The target is C8D91_1698, a UPF0250 family protein from Pseudomonadota, and the binder is a nanobody. The site spans helices, strands and the loops beside them, mixing acidic and polar groups with small nonpolar surfaces.

Target sequence: MIEMTDDIKEPNGFEFPCEYPVKAMGPNTDEFVKKITELVRQHAPEVSSNSVHSRVSSTGKYISVTVLVYAHSRNHLINIYQDLRADKEVVWTL

Starting nanobody: QVQLVESGGGVVQPGRSLRLSCAASGSISNIASMGWYRQAPGKQRELVASIGTSNSYTNYADSVKGRFTISRDNSKNTMYLQMNSLKPEDTAVYYCYAIKRRSGGSPGGPFAAYWGQGTQVTVSS

Structure prediction before any mutation:
């Protein structure tokens, strides 16, 4: 599983600010979705339910939570992913 | 449409303070966050500070943490940046921004971003 923070370099003319889909996977619970959303909102206050999408894994065991953020810089995203990776329930980030 | 007007920039000596203001007007009901960018000569634009709707969810660049304070007065629809202990490295054009939430299903995505014209801050001996 590839961690997203190593892949957020500015490839192919990528420029900030931009909308960026921050993704984290973990247990398929409403509590996990709420936790990921709040962790991201601490860095991106504009986040609301309208910026969050989720997809349940084929087995139903995991959920992939995508939070659209208005990303201001590479460091802004790095700080978000650091908090996500520090959470013990997060299986991977993308 | 949201209009953002910055004020409070100027020239000061190192160690002094300035307070920037950003007044928002227009269709402001759904502004979910505001903040400040700056751009120094020869450098890329960087986020300085951001704030949510109730003076919570504040974030600061490491270079300004402990010296700058962002705040918001919703009764005046105005955001402030108190800049203390200013250094020559803080010299830049400072831009106010605001982000509105859009309704779900909107074709432009969940956010609309607005920018001010910028105000010059110069810290020089």
């Amino acid at each position: 599983m590839i961690e997203m923070t190593d892949d957020i370099k500015e490839p192919n003319g990528f420029e900030f600010p931009c909308e960026y889909p921050v993704k984290a996977m973990g247990p398929n619970t409403d509590e996990f979705v709420k936790k990921i959303t709040e962790l991201v909102r601490q860095h991106a206050p504009e986040v609301s339910s309208n910026s969050v999408h989720s997809r349940v894994s084929s087995t139903g065991k995991y959920i992939s939570v995508t939070v659209l953020v208005y990303a201001h810089s590479r460091n802004h995203l790095i700080n978000i992913y650091q908090d996500l990776r520090a959470d013990k329930e997060v299986v991977w980030t993308l | 449409q949201v209009q953002l007007v910055e004020s409070g920039g100027g020239v000061v000596q190192p160690g002094r303070s300035l307070r920037l203001s950003c007044a928002a007007s227009g269709s402001i009901s759904n502004i979910a966050s505001m903040g400040w960018y700056r751009q120094a000569p020869g450098k890329q634009r960087e986020l300085v500070a951001s704030i949510g709707t109730s003076n919570s969810y504040t974030n600061y660049a490491d270079s300004v943490k402990g010296r700058f304070t962002i705040s918001r007065d919703n009764s005046k629809n105005t955001m402030y940046l108190q800049m203390n202990s200013l250094k020559p490295e803080d010299t830049a054009v400072y831009y106010c921004y605001a982000i509105k939430r859009r309704s779900g299903g909107s074709p432009g995505g969940p956010f609309a971003a607005y920018w001010g014209q910028g105000t010059q801050v110069t810290v020089s001996s």

Residues are numbered sequentially along each chain, rather than by an antibody scheme. At the start, the binder's CDR1 meets target Pro45 and Glu46, CDR2 reaches target Glu38, and CDR3 lies across target Leu68 to Tyr70, while framework residues help to hold target His72. All structures and binding outcomes here are computed rather than measured.

## Trial 1: Arg101Gly and Ser103Lys

With Arg101Gly and Ser103Lys in CDR3, the complex is predicted to weaken. Binder Arg101 originally hydrogen-bonds to the backbone of target Pro45, Glu46 and Val47, while Ser103 only grazes target Asn50. The variant cannot be placed reliably. Glycine has no side chain to make such bonds, a plausible cause, although the lysine may share responsibility.

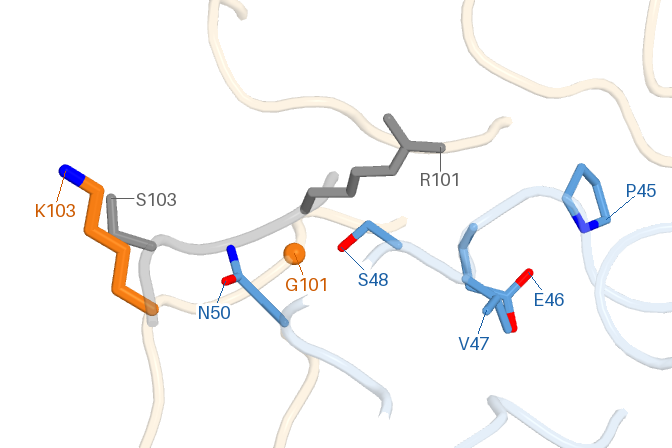
Arg101Gly and Ser103Lys near target Pro45 to Ser48 and Asn50, with old side chains gray, new ones orange and target residues blue. Dashes in these pictures mark polar contacts in a single prediction; some don't hold up in repeat predictions, and the text doesn't count them.

## Trial 2: Ser33Ile and Tyr97Arg

For Ser33Ile with Tyr97Arg, the direction of predicted binding is downward. Beforehand, Ser33 in CDR1 rests on target Pro45 and hydrogen-bonds to Glu46, and Tyr97 in CDR3 packs against and bonds to target His72. No dependable arrangement emerges afterward, so added bulk at one position cannot be separated from added charge at the other.

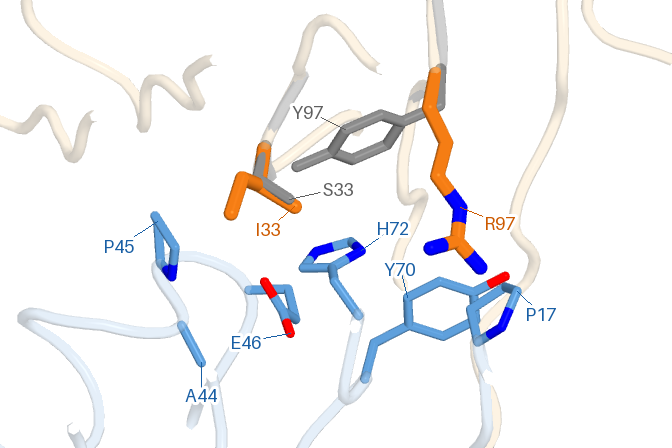
Ser33Ile and Tyr97Arg, overlaid on the earlier pose, near target Pro45, Glu46 and His72.

## Trial 3: Gly52Glu

The Gly52Glu variant is expected to bind far less strongly than the best design so far, still the starting nanobody. Gly52 in CDR2 just reaches target Pro45; with glutamate, the binding geometry becomes uncertain. A long acidic side chain may lack room here, or be repelled by target Glu46.

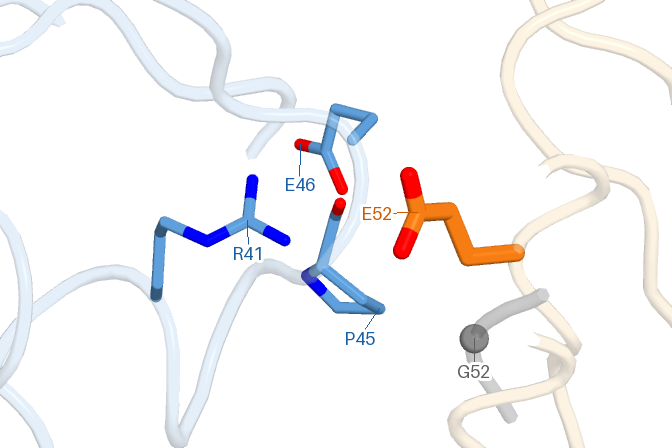
Gly52Glu near target Arg41, Pro45 and Glu46.

## Trial 4: Gly104Ala

After Gly104Ala, the modelled complex holds about as well as before. Either residue at this CDR3 position only brushes target Asn50, and new packing between binder Arg101 and target Glu46 brings no evident advantage. The edit is not kept.

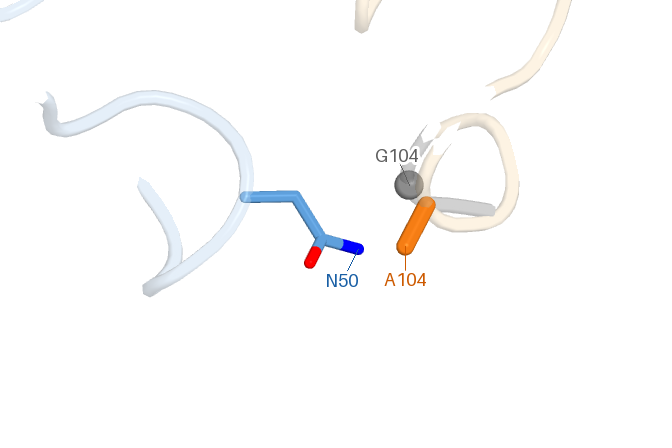
Gly104Ala beside target Asn50.

## Trial 5: Ser33Ala

Ser33Ala moves predicted binding sharply upward. Alanine gives up serine's hydrogen bond to target Glu46 and its contact with Pro45, and packs against Glu46 instead. Elsewhere, binder Asn59 settles onto target His43 and Pro45 and bonds to the His43 backbone. Binder Tyr37 and Arg101 lose bonds to the backbones of target His72 and Pro45, respectively, and binder Trp115 leaves target Pro17.

The smaller side chain may let the whole face seat better, which would outweigh the lost hydrogen bonds. Ser33Ala is carried forward.

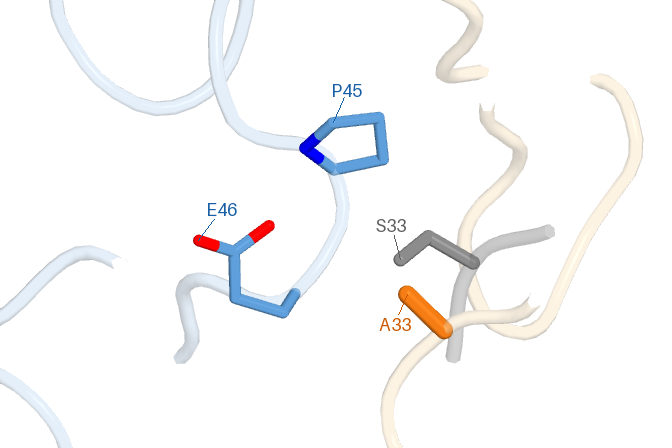
Ser33Ala beside target Pro45 and Glu46.

## Trial 6: Tyr97Leu

The Tyr97Leu variant is computed to bind about as strongly as the best design so far. Tyrosine's hydrogen bond and packing with target His72 dwindle to a light touch. Binder Tyr57 gains contact with target Gln42, while binder Ile99 and Arg101 lose some packing. The bond to His72 thus appears dispensable, but with no gain, Tyr97 stays.

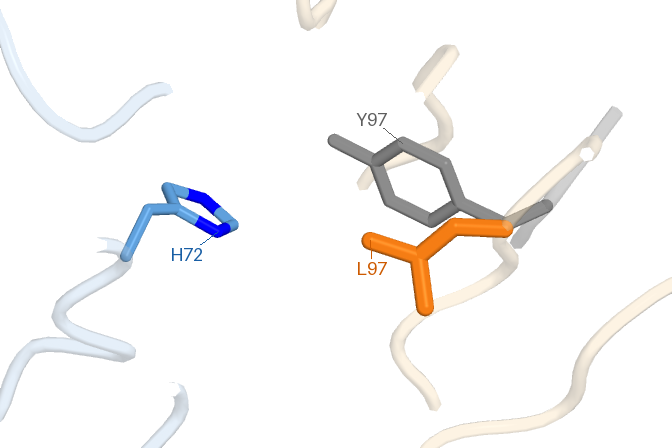
Tyr97Leu beside target His72.

## Trial 7: Phe111Tyr

With Phe111Tyr, the predicted strength of the complex is essentially unchanged. Both rings at this CDR3 position lie against target Glu19, Glu46, Leu68, Val69 and Tyr70, with the backbone bonded to Glu19. Tyrosine adds hydrogen bonds to target Ser51 and the Leu68 backbone, and binder Pro110 gains packing on Leu68, but the backbone bond between binder Gly108 and target Asn50 disappears. The new bonds may merely repay the cost of removing water from the hydroxyl. The edit is set aside.

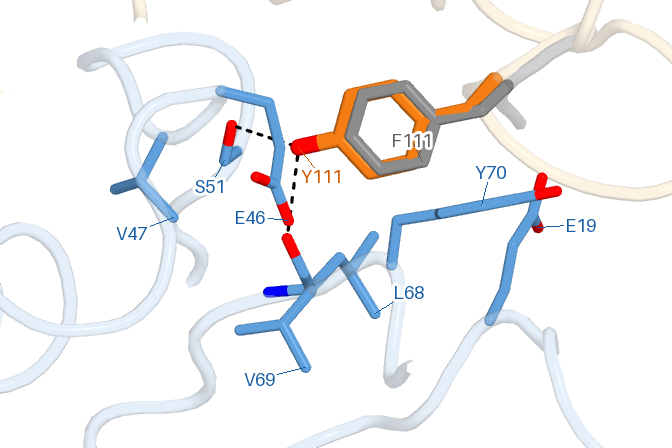
Phe111Tyr among target Glu19, Glu46, Ser51 and Leu68 to Tyr70.

## Trial 8: Gly52Ala and Gly108Asp

Gly52Ala and Gly108Asp send predicted binding steeply downward. The binder glycines respectively skim target Pro45 and bond to the backbone of target Asn50; their replacements leave no trustworthy placement. Both substitutions tried at position 52 accompany large losses, suggesting a need for glycine's size or backbone freedom, though Asp108 may contribute here.

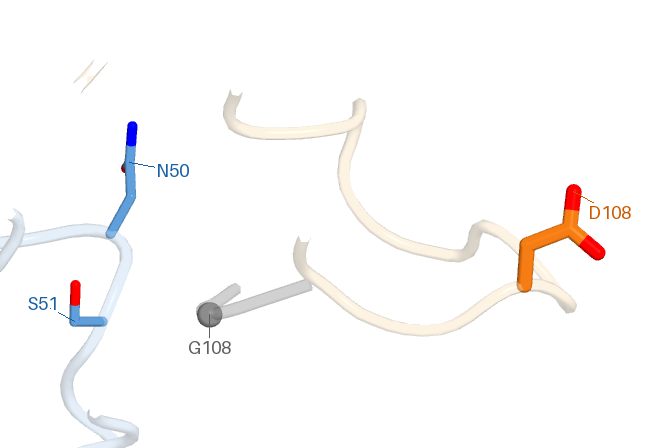
Gly108Asp, overlaid on the earlier pose, near target Asn50 and Ser51.

## Trial 9: Gly109Asn

The Gly109Asn variant is expected to bind less strongly than the best design so far. This CDR3 residue shifts its faint contact from target Leu68 to Glu19, which binder Pro110 now also packs against. Binder Phe111 loses its packing on target Leu68, and binder Gly108 its bond to target Asn50. The cost may therefore lie in a disturbed loop.

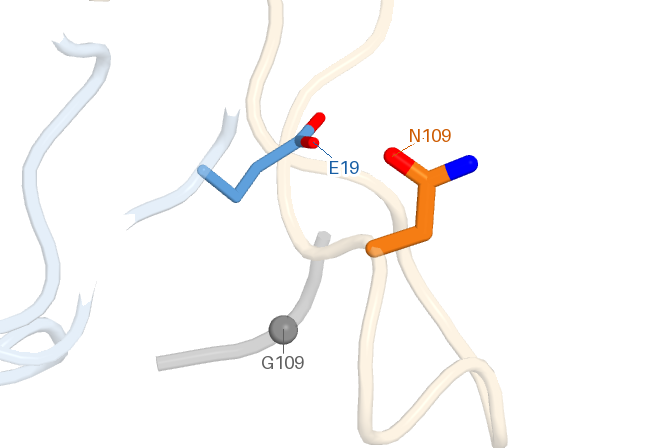
Gly109Asn near target Glu19, with the old binder overlaid on the new pose.

## Trial 10: Ala113Leu

Owing to Ala113Leu, the modelled complex weakens greatly. Both side chains at this CDR3 position rest on target Tyr70, so the contacts do not explain the loss. Crowding by the larger leucine is one possibility.

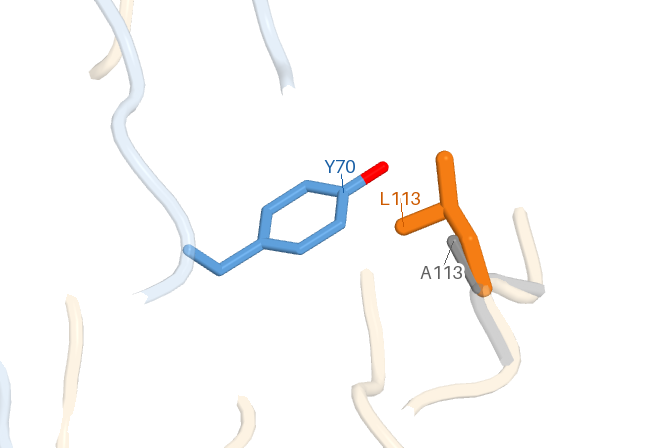
Ala113Leu beside target Tyr70.

## Trial 11: Pro107Tyr and Gly109Ile

For Pro107Tyr with Gly109Ile, predicted binding stays roughly level. Where the binder's proline grazes target Asn50 and Val52, tyrosine packs against Val52 and His53. Isoleucine, like glycine, hardly meets target Leu68. Binder Gly108 again loses its bond to target Asn50, and the wider contact brings no net benefit. Neither edit is kept.

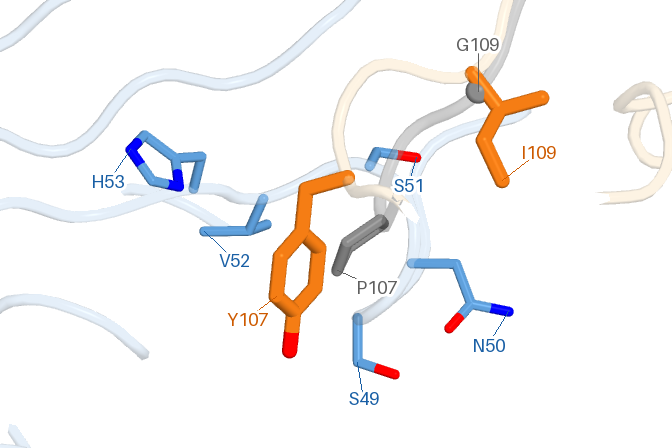
Pro107Tyr and Gly109Ile near target Ser49 to His53.

## Trial 12: Arg101Asp, Pro110Leu and Phe111Tyr

The variant carrying Arg101Asp, Pro110Leu and Phe111Tyr is predicted to bind more strongly than the best design so far. At this stage binder Arg101 bonds to target Ser48, Ser51 and the Glu46 backbone; aspartate bonds to Ser48 and Asn50 and keeps the packing on Asn50. Binder Pro110 makes only glancing contacts, whereas leucine covers target Asn50, Ser51 and Leu68 and bonds to Glu19 through its backbone, which has the NH that proline lacks.

Binder Tyr111 again adds bonds to target Ser51 and the Leu68 backbone. Binder Ser103 gains packing on target Asn50, while binder Gly108 loses its bond there and Ile99 its packing on target Glu46. Since Phe111Tyr alone is neutral, the gain seems to require at least one of the other edits. All three are carried forward.

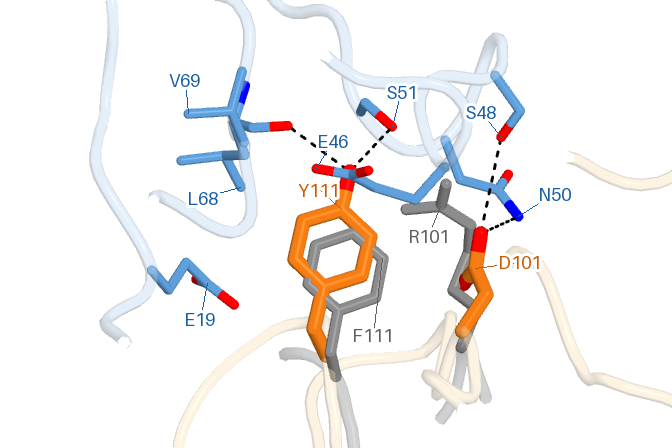
Phe111Tyr and Arg101Asp among target Glu19, Ser48, Asn50, Ser51 and Leu68.

## Trial 13: Ala33Ile and Tyr111Ser

With Ala33Ile and Tyr111Ser, the complex is computed to weaken severely. Binder Ala33 sits against target Glu46, and Tyr111 spans target Glu19, Glu46 and Leu68 to Tyr70; the variant has no well-defined placement. Isoleucine may overfill one space while serine leaves the other empty, and either could account for the result.

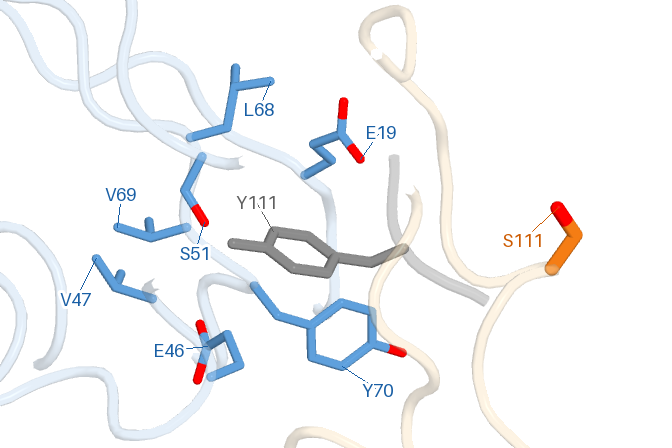
Tyr111Ser, overlaid on the earlier pose, among target Glu19, Glu46, Ser51 and Leu68 to Tyr70.

## Trial 14: Ile51Val and Ile99Val

For Ile51Val with Ile99Val, the direction of predicted binding is upward. Each side chain loses one carbon, yet position 51 in CDR2 still brushes target Pro45 and position 99 in CDR3 still rests on target Tyr70. The contacts reveal neither the reason nor which edit matters. Both are carried forward.

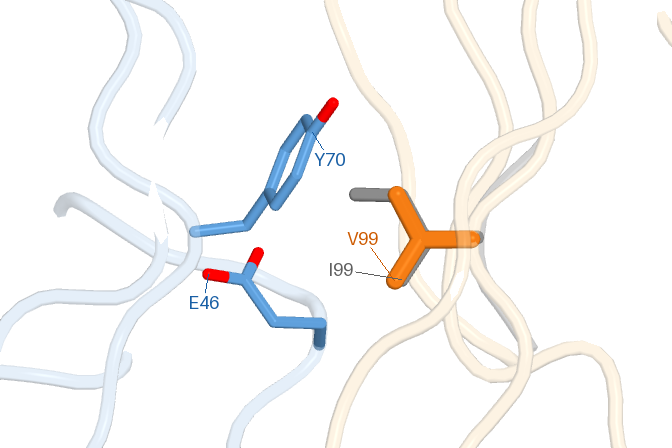
Ile99Val near target Glu46 and Tyr70.

## Trial 15: Tyr57Asp, Asn59Val and Gly109Arg

The variant with Tyr57Asp, Asn59Val and Gly109Arg is expected to bind less strongly than the best design so far. Binder Tyr57 bonds to target Glu38 and lies across Glu38, Arg41 and Pro45; aspartate offers only a salt bridge to Arg41. Binder Val59 retains packing on target His43 and Pro45 but lacks asparagine's bond to the His43 backbone.

The backbones of binder Arg109 and Gly108 now bond to target Glu19, and binder Ala33 and Pro107 gain packing. The losses in CDR2 plausibly outweigh these additions, although the edits are not tested separately.

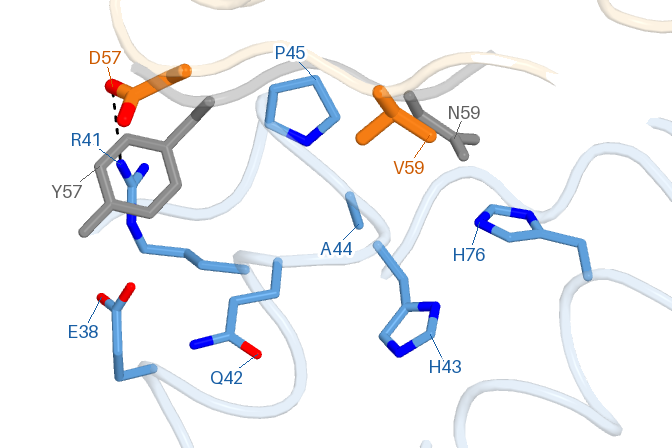
Asn59Val and Tyr57Asp near target Glu38, Arg41, His43 and Pro45.

## Trial 16: Ala32Tyr and Tyr111Lys

Owing to Ala32Tyr and Tyr111Lys, the modelled complex becomes much weaker. Binder Ala32 previously touches target Glu46, as does the broadly packed Tyr111 ring, but the variant's position is too uncertain to assign contacts. Lysine probably replaces the ring poorly despite the nearby target glutamates, and tyrosine at position 32 may add a penalty.

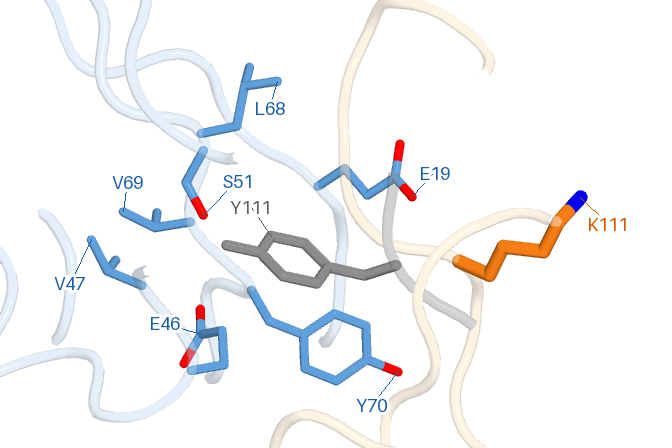
Tyr111Lys among target Glu19, Glu46, Ser51 and Leu68 to Tyr70.

## Trial 17: Ala32Leu and Ser103Gly

Ala32Leu and Ser103Gly leave predicted binding about level. Binder Leu32 meets target Glu46 as alanine does, while Gly103 loses serine's contact with target Asn50, and binder Asp101 stops packing there too. Both edited positions appear tolerant, unless their effects cancel. Neither edit is kept.

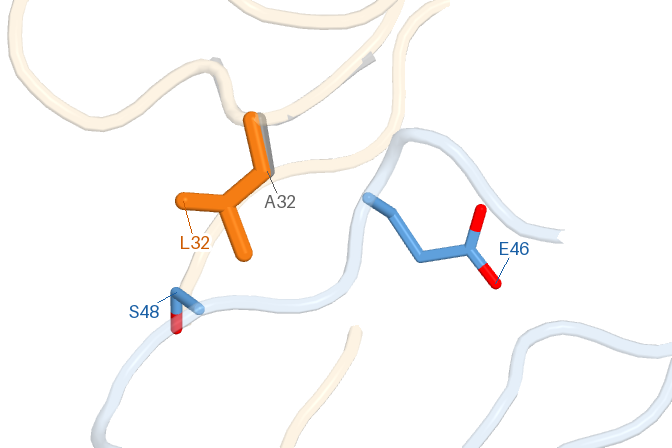
Ala32Leu near target Glu46 and Ser48.

## Trial 18: Ala33Gln

The Ala33Gln variant is predicted to bind far less strongly than the best design so far. Alanine's contact with target Glu46 gives way to an unresolved binding mode. Together with the gain from serine to alanine and the losses in both isoleucine variants, this suggests very little room at binder position 33.

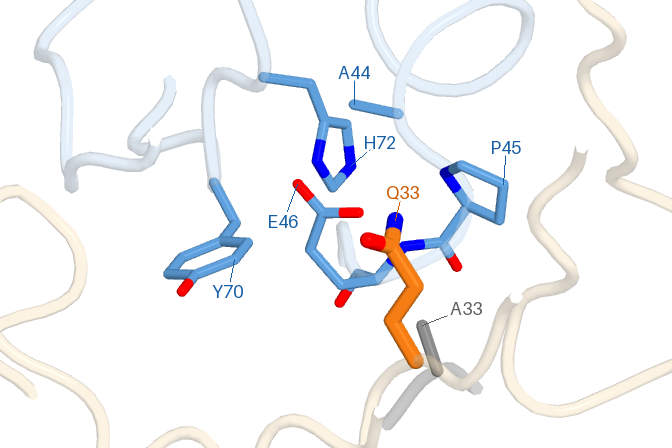
Ala33Gln, overlaid on the earlier pose, near target Pro45, Glu46, Tyr70 and His72.

## The resulting design and what the target favors

The best design overall comes from trial 14 and carries Ser33Ala, Ile51Val, Ile99Val, Arg101Asp, Pro110Leu and Phe111Tyr. Its interface is modelled with confidence, and its predicted binding is far better than that of the starting nanobody.

Final sequence: QVQLVESGGGVVQPGRSLRLSCAASGSISNIAAMGWYRQAPGKQRELVASVGTSNSYTNYADSVKGRFTISRDNSKNTMYLQMNSLKPEDTAVYYCYAVKDRSGGSPGGLYAAYWGQGTQVTVSS

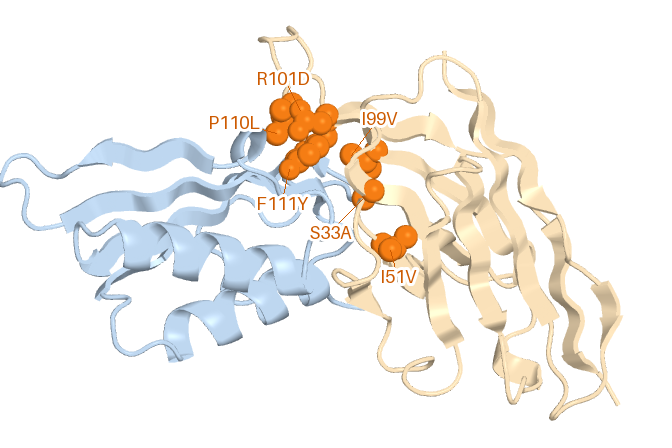
The whole final complex, with the target pale blue, the binder pale orange and side chains that differ from the start as orange spheres.

Around target Pro45, Glu46 and Tyr70, the predictions favor small binder residues: alanine at 33, glycine at 52 and alanine at 113. Valines at 51 and 99 are favored as a pair. In CDR3 they favor an aromatic ring at 111, spanning target Glu19, Glu46 and Leu68 to Tyr70. The preferred combination joins Tyr111 with nonpolar Leu110 over target Leu68 and short, polar Asp101 bonded to target Ser48 and Asn50.

The favored interface also retains binder Tyr57 across target Glu38 and Arg41, and the amide of binder Asn59 at the backbone of target His43. Binder Tyr37, Leu47 and Tyr97 surround target His72, although leucine serves about equally at 97. Binder positions 32, 103, 104 and 107 also appear to allow some variation.

The predictions argue chiefly against added bulk at binder positions 33, 52 and 113, against asparagine at 109 and, on the evidence of combined edits, against removing the rings at 57 and 111. On this surface they appear to reward a close fit more reliably than an extra hydrogen bond or a complementary charge.